# Mutating a minibinder against a probable nicotinate-nucleotide adenylyltransferase

Target sequence: MEIILYGGSFDPIHIGHAFVANEVYQQFRPDKFIFMPAGQSPHKTSRPNVSDQHRLNMIEQTIDYLQFGEIDTFELEQSGKSYTYQTVLYLKEKYKNCTLKILIGYDQYEVIDKWYNLEAIASLASFIVVNRSRDELNLREPFIPFTLPMMDVSATDIRRRMLNGQSVKCLLLDEVEKYIREEHLYEEKKSD

Starting binder, 92 residues: SEAYERMKNEMENKYERLKEIAENGSGLTKEEIIDLLYDLFDLMQDLYSLKETKETVRELFKELGYSEEDFLEFLGDEAQHPGFDFDFLGSR

The binder's helices lay against a charged target surface that included Lys44, Arg47, Asp107, Lys114 and Arg159. Its C-terminal loop ran past target Ser9 toward Val20, and its N-terminus met target Asn164 and Glu188. All structures and outcomes here were computed predictions, with nothing measured at the bench. Each variant was compared with the baseline, the best design up to that point.

## 1. A79S, P82G, G83Y

Binder Ala79 rested against target Gln108, Pro82 met target Gly8 and Glu75, and the Gly83 backbone hydrogen-bonded to target Ser9.

The variant was predicted to stabilize the complex and became the baseline. Ser79 added a hydrogen bond to target Trp115, Gly82 made little contact, and the new Tyr83 lay against target Gln40, Ser41, Pro42 and Lys81. The added hydroxyl and ring may both have helped.

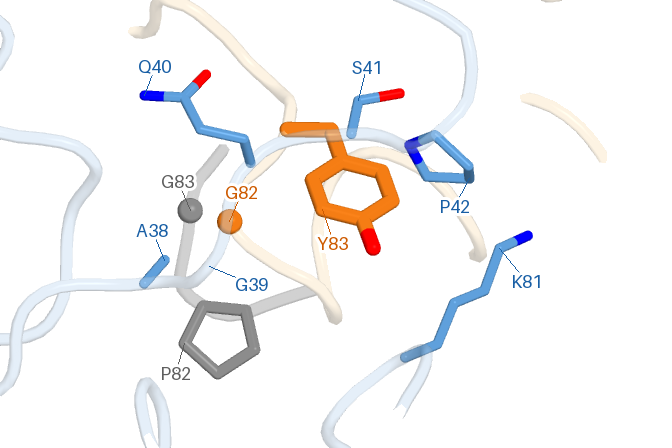
G83Y and P82G near target Gln40, Ser41 and Pro42, with old side chains gray, new ones orange and target residues blue. These views use one predicted model apiece and draw its polar contacts as dashes; the discussion ignores those that don't recur across predictions.

## 2. Q45L, G76D, Y83L

The binder's Gln45 backbone bonded to target Thr156, Gly76 grazed target Val111, Lys114 and Trp115, and Tyr83 covered target Gln40 to Pro42.

These mutations were predicted to be severely damaging, and no reliable binding mode emerged. Losing the ring or crowding a carboxylate into glycine's space could have been responsible.

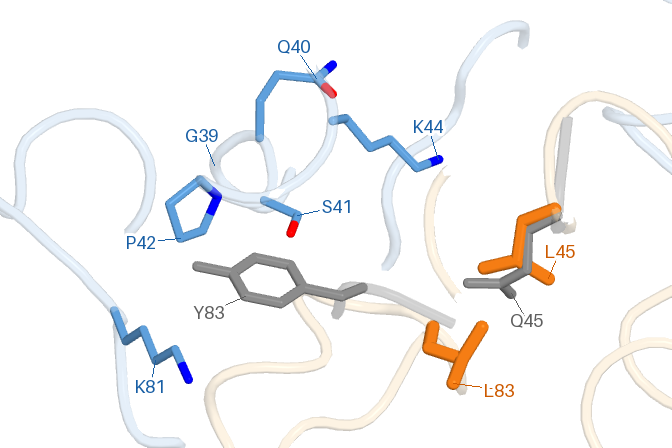
Y83L and Q45L with target Gln40, Pro42 and Lys44.

## 3. F86L, D87Q, F88W

In the binder's tail, Phe86 touched target Gln108, Asp87 skimmed target Val153 and Ser154, and Phe88 occupied a hydrophobic patch including target Tyr6, Val20 and Val130.

The set was predicted to be neutral and was not kept. Leu86 made only light contact, Gln87 hydrogen-bonded to target Asp152, and Trp88 met target Val20, Val130 and Met151. The patch apparently had room for a larger ring.

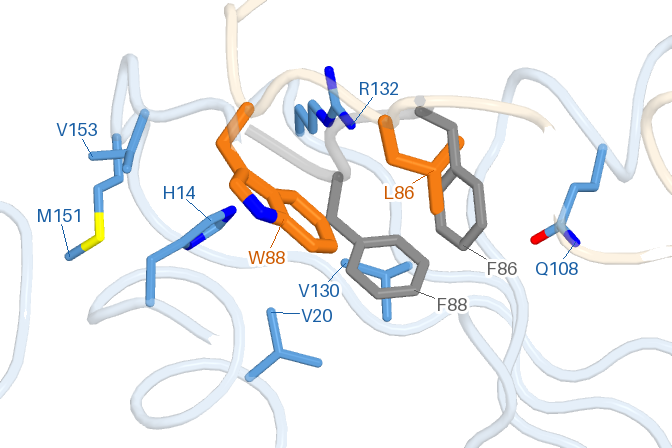
F88W and F86L among target Val20, Gln108, Val130 and Met151.

## 4. L75K, F88Q, G90F

Binder Leu75 leaned on target Val111, Phe88 sat in the Val20 patch, and Gly90 brushed target Arg132, Met151 and Asp152.

The variant was predicted to bind far worse and could not be placed with confidence. Two hydrophobic contact residues had turned polar, a plausible cause, although the added bulk at position 90 could also have interfered.

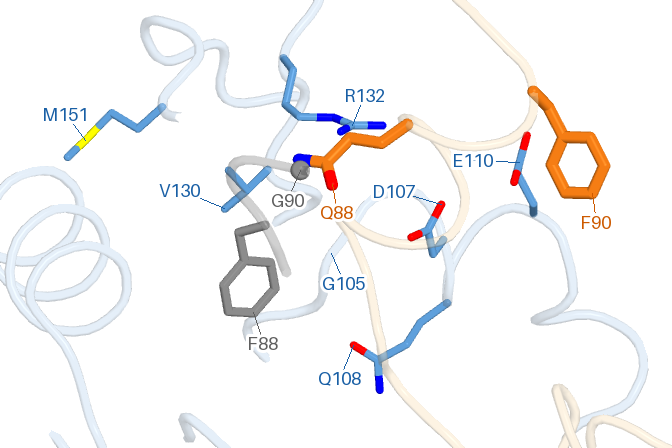
F88Q and G90F near target Val130, Arg132 and Met151.

## 5. L72Y, L75M, S79P

On the binder's fourth helix, Leu72 touched target Lys114, Leu75 touched target Val111, and Ser79 bonded to target Gln108 and Trp115.

The combination was predicted to destabilize the complex greatly, leaving its geometry uncertain. Proline lacks both a hydroxyl and a backbone NH and may have distorted the helix, but neither leucine replacement could be excluded.

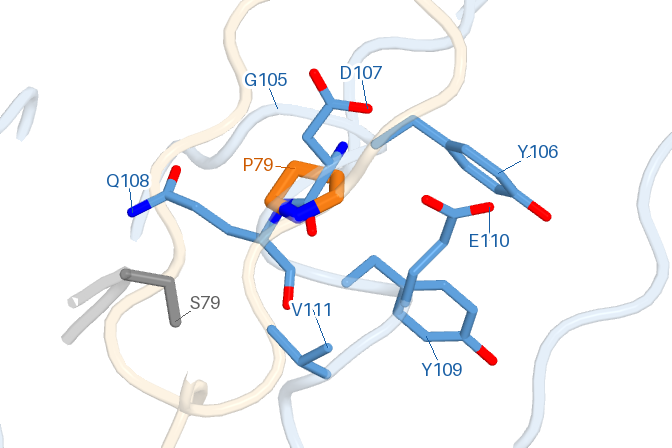
S79P beside target Asp107, Gln108 and Val111.

## 6. E2M, D39S, L75F

Binder Glu2 made a backbone hydrogen bond to the like-charged target Glu188, Asp39 bonded to target His43, and Leu75 contacted target Val111.

The predicted effect was strongly deleterious, with no trustworthy arrangement of the chains. Leu75 had now been replaced in three such variants, hinting at a need for its particular shape, though it had never changed alone.

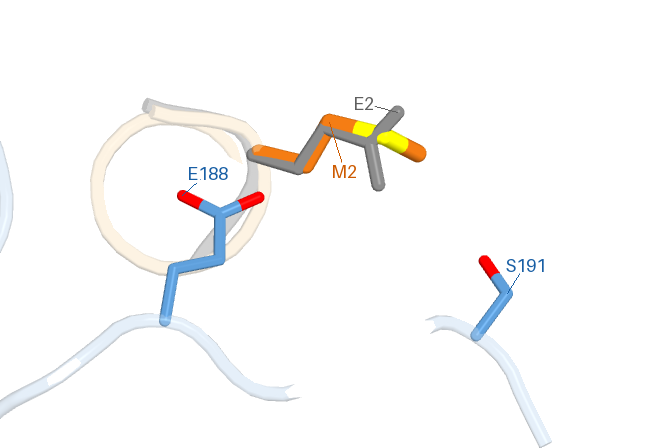
E2M with target Glu188 and Ser191.

## 7. D46W, F88V, L89M

Binder Asp46 formed salt bridges with target Arg47 and Arg159. Phe88 lay in the Val20 patch, and Leu89 touched target Gly16, Val20 and Met151.

The mutations were predicted to be tolerated without gain, so the baseline stood. Trp46 spread across both arginines and target Pro48, Leu163 and Tyr186, perhaps replacing charge pairing with buried surface. Val88 still reached target Tyr6 and Val20, and Met89 kept leucine's partners.

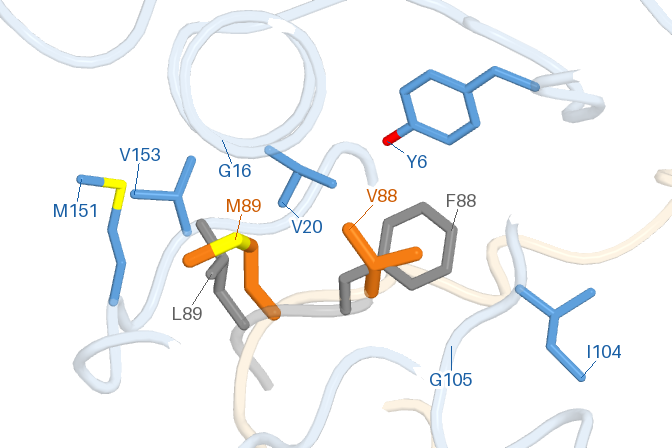
L89M and F88V against target Tyr6, Val20 and Met151.

## 8. E2R, Q45M, E73D

Binder Glu2 sat close to the negative target Glu188, Gln45 bonded through its backbone to target Thr156, and Glu73 rested against target Lys114.

This variant was predicted to be beneficial and became the new baseline. Arg2 and Met45 kept their backbone bonds, while Asp73 formed a salt bridge with target Lys114. That pairing and the relief of repulsion near Glu188 were likely contributors.

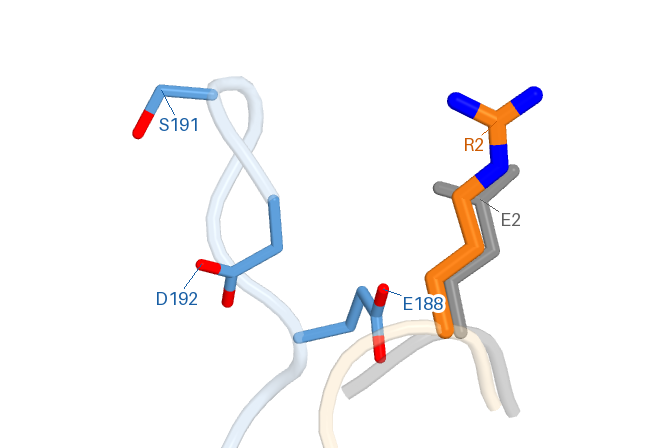
E2R near target Glu188, Ser191 and Asp192.

## 9. D46Q, S79F, L89Y

Binder Asp46 paired with target Arg47 and Arg159, Ser79 bonded to target Gln108 and Trp115, and Leu89 met target Gly16 and Met151.

The variant was predicted to bind worse, and the binder shifted. Gln46 retained only a hydrogen bond to Arg159, and Phe79 lost the bond to Trp115. Tyr89 made broad contact, including target Phe19, Val130 and Met150, which seemingly did not offset the polar losses.

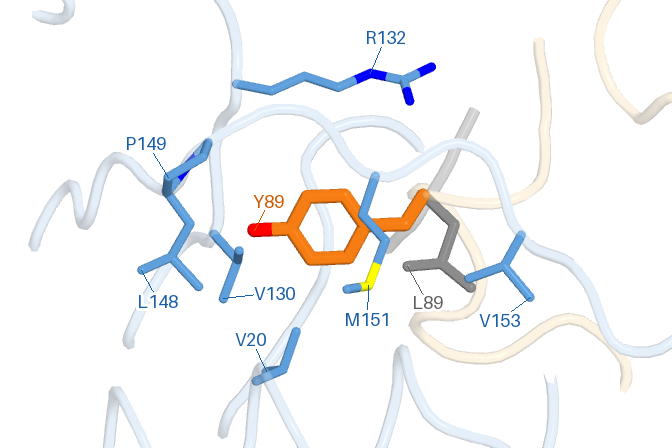
L89Y among target Val20, Val130, Arg132 and Met151.

## 10. D46E, S79G, Q80E

Alongside binder Asp46 at the target arginines and Ser79 at target Trp115, this variant changed Gln80, which lay against target Tyr83 and Trp115 and bonded to the target Tyr116 backbone.

It was predicted to be highly damaging and gave no dependable complex. Glutamate cannot donate glutamine's side-chain hydrogen bond, and glycine tends to loosen helices; either might have undone the fit.

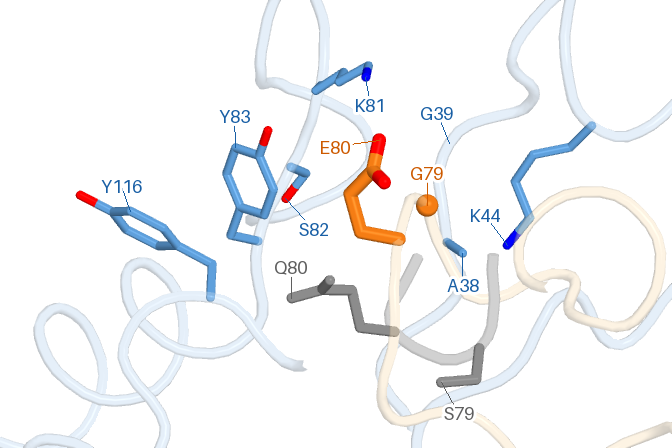
Q80E and S79G near target Lys81, Tyr83 and Tyr116.

## 11. D39T, G82L, D87H

Binder Asp39 bonded to target His43, Gly82 shared a backbone hydrogen bond with target Ser9, and Asp87 contacted target Gly105 and Arg132.

The set was predicted to destabilize the complex. Thr39 preserved its bond, but Leu82 lost Ser9 and His87 moved to target Ser154. Binder Asp85 also let go of target His14, suggesting that the loop had rearranged, possibly for want of glycine's flexibility.

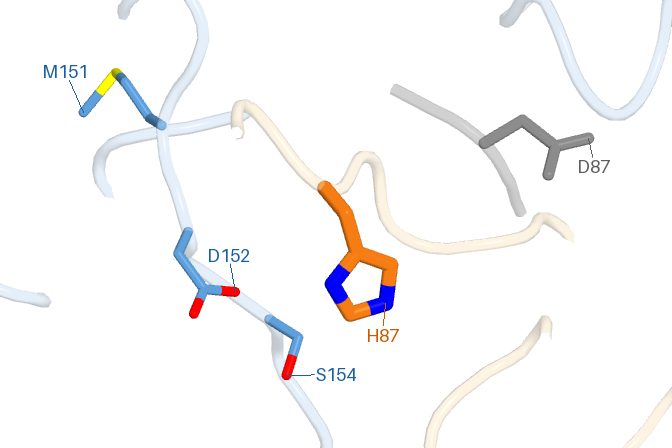
D87H beside target Met151, Asp152 and Ser154.

## 12. D42E, D46Q, L50Y

Binder Asp42 engaged target Ser41 and His43, Asp46 bridged the target arginines, and Leu50 touched target Asp107.

The prediction was for worse binding. Tyr50 stayed on Asp107, but Glu42 found no lasting partner and Gln46 only grazed the surface. Unlike tryptophan, glutamine at 46 probably offered too little surface to make up for the salt bridges.

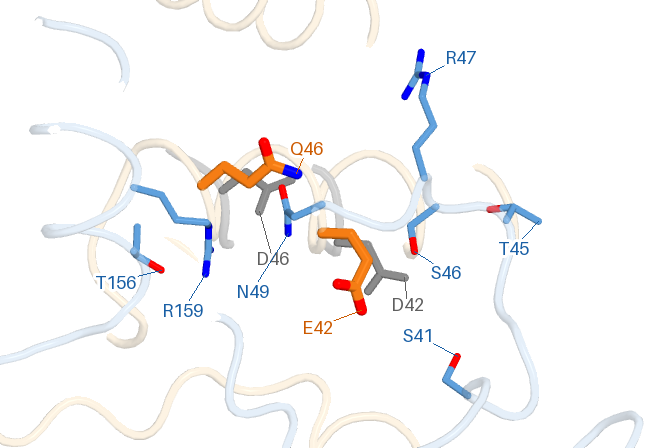
D46Q and D42E with target Ser41, Arg47 and Arg159.

## 13. E69D, E78A, F84Y

Binder Glu69 paired with target Lys114, Glu78 had no persistent target contact, and Phe84 brushed target Ser9.

The variant was predicted to be advantageous and took over as baseline. Asp69 kept the salt bridge, Ala78 stayed clear of the target, and Tyr84 hydrogen-bonded to target Ser41. The new hydroxyl was a plausible source of the gain, though binder Lys54 also regained a salt bridge with target Glu110.

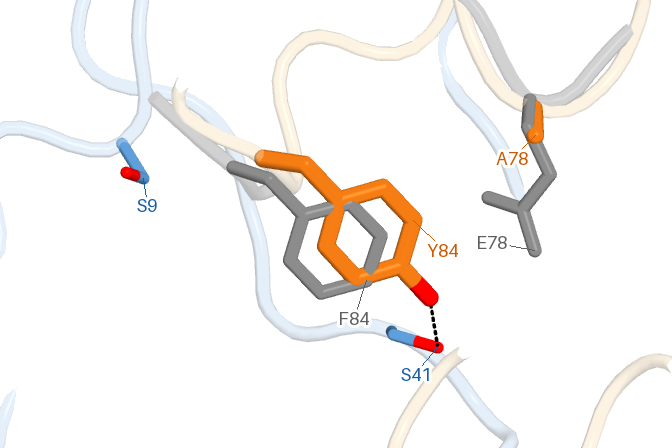
F84Y and E78A with target Ser9 and Ser41.

## 14. E16N, E55K, L89S

Binder Glu16 and Glu55 had no regular target partners, while Leu89 lay on target Met151.

These mutations were predicted to be deleterious. Asn16 and Lys55 remained off the interface, and Ser89 left Met151 for fleeting contact with target Asp107 and Arg132. The lost hydrophobic contact was the simplest explanation, although indirect charge effects remained possible.

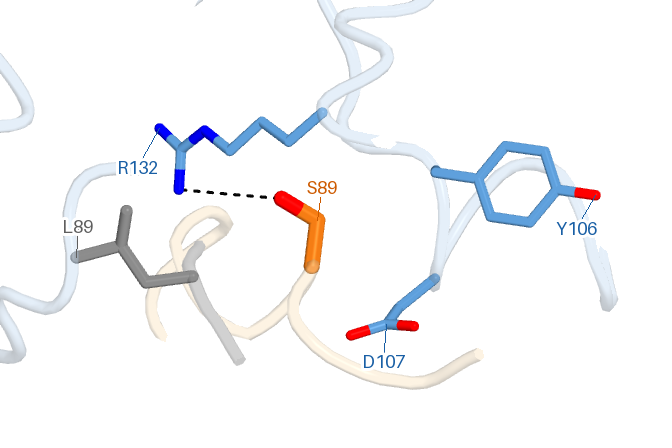
L89S near target Tyr106, Asp107 and Arg132.

## 15. R2E, L72K, H81N

Binder Arg2 met target Glu188 and Asp192, and Leu72 skimmed target Val111 and Lys114. His81 lay against target Lys81 and Tyr83 and bonded to the target Ser82 backbone.

The variant was predicted to bind much worse. Glu2 restored the like-charge pairing with Glu188, Lys72 sat against the positive Lys114, and Asn81 kept only slight contact. Binder Asp85 also lost target His14 and His17. Repulsion and a looser loop may have compounded each other.

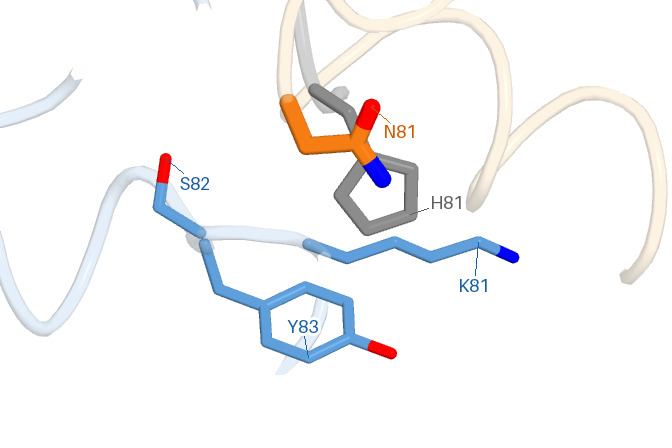
H81N beside target Lys81, Ser82 and Tyr83.

## 16. S1P, H81F, S91H

Binder Ser1 hydrogen-bonded to target Asn164 and Glu188, His81 bonded to target Ser82, and Ser91 had no settled partner.

The mutations were predicted to destabilize the complex. His91 gained a bond to target Arg132, but Pro1 lost serine's bonds, and Phe81 covered target Lys81 to Tyr83 without bonding to Ser82. A ring alone may not have been enough at position 81.

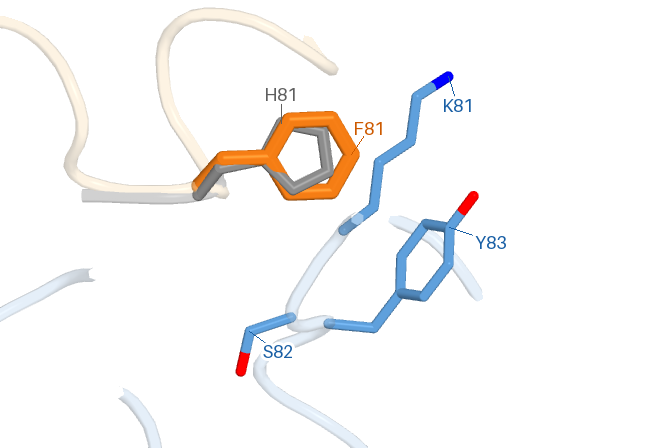
H81F against target Lys81, Ser82 and Tyr83.

## 17. A3K, D35K, L75I

Binder Ala3 touched target Leu163 and Asp192 and bonded through its backbone to target Glu188. Asp35 grazed target His43, and Leu75 rested on target Val111.

This set was predicted to be damaging. Lys3 lost the backbone bond, Lys35 made no lasting contact, and binder Arg6 lost its salt bridge to target Asp192. Ile75 still touched Val111, so the contacts did not show whether it shared the blame.

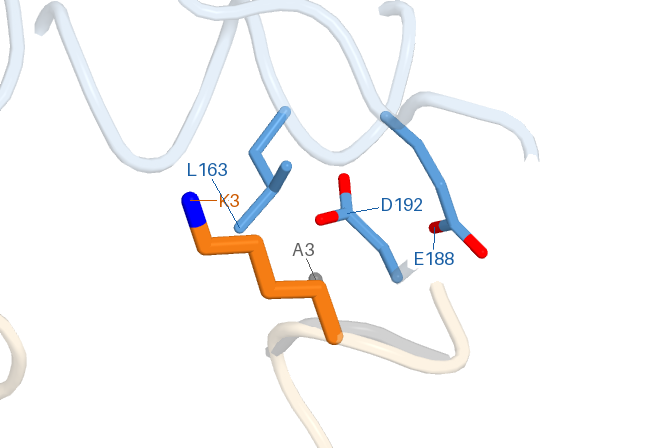
A3K near target Leu163, Glu188 and Asp192.

## 18. S1K, A3I, F86K

Binder Ser1 bonded to target Asn164 and Glu188, Ala3 nestled against target Leu163 and Asp192, and Phe86 lay on target Asp107 and Gln108.

A large destabilization was predicted. Lys1 lost the hydrogen bonds, Ile3 moved toward target Pro48, and binder Tyr4 left target Leu163 and Asn164. Lys86 touched target Gly8 instead of the ring's former partners. Both ends of the binder appeared to have lost their fit.

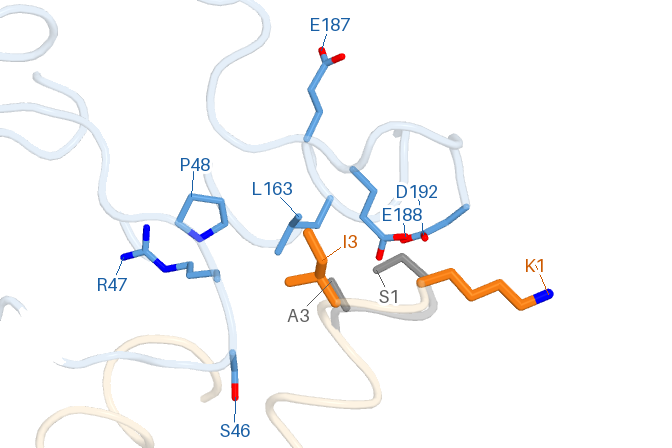
A3I and S1K with target Pro48, Leu163 and Glu188.

## The resulting design

Variant 13 was the best overall, with a confidently modelled interface, and was predicted to bind far better than the start. It carried E2R, Q45M, E69D, E73D, E78A, A79S, P82G, G83Y and F84Y.

Final binder: SRAYERMKNEMENKYERLKEIAENGSGLTKEEIIDLLYDLFDLMMDLYSLKETKETVRELFKELGYSEDDFLDFLGDASQHGYYDFDFLGSR

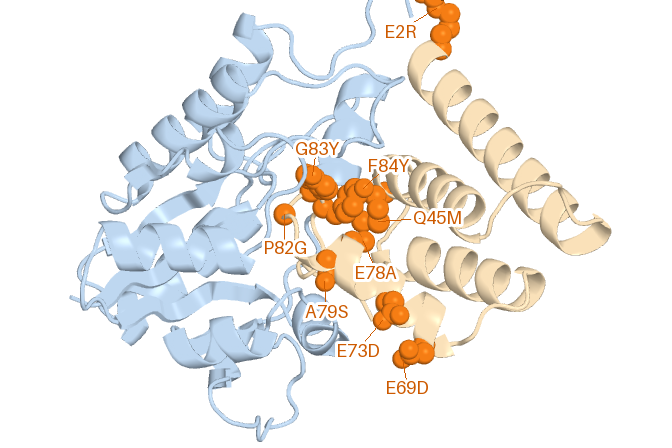
The final complex, with the target pale blue, the binder pale orange and side chains that differ from the start as orange spheres.

## What the predictions favored

Mutations always came in groups, so these preferences were inferences. The core of the interface was the binder's fourth helix and following loop. There the predictions favored Leu75 on target Val111, Ser79 and Gln80 around target Trp115, a hydrogen-bonding His81, a flexible Gly82, and tyrosines at 83 and 84 beside target Ser41. In the tail, positions 86, 88 and 89 suited hydrophobic side chains, with considerable freedom of size at 88.

Around this core, the predictions favored complementary charges: binder Asp69 and Asp73 at target Lys114, Lys54 at target Asp107 and Glu110, and Asp46 at target Arg47 and Arg159, where tryptophan was also tolerated. At the N-terminus they favored a small Ser1 and Ala3, with arginines at 2 and 6 near the target's acidic C-terminus.

The changes to avoid, on these predictions, were replacing Leu75, putting lysine, glutamine or serine on the tail's hydrophobic contacts, placing like charges together, and giving up hydrogen bonds at positions 79 to 82 for added bulk.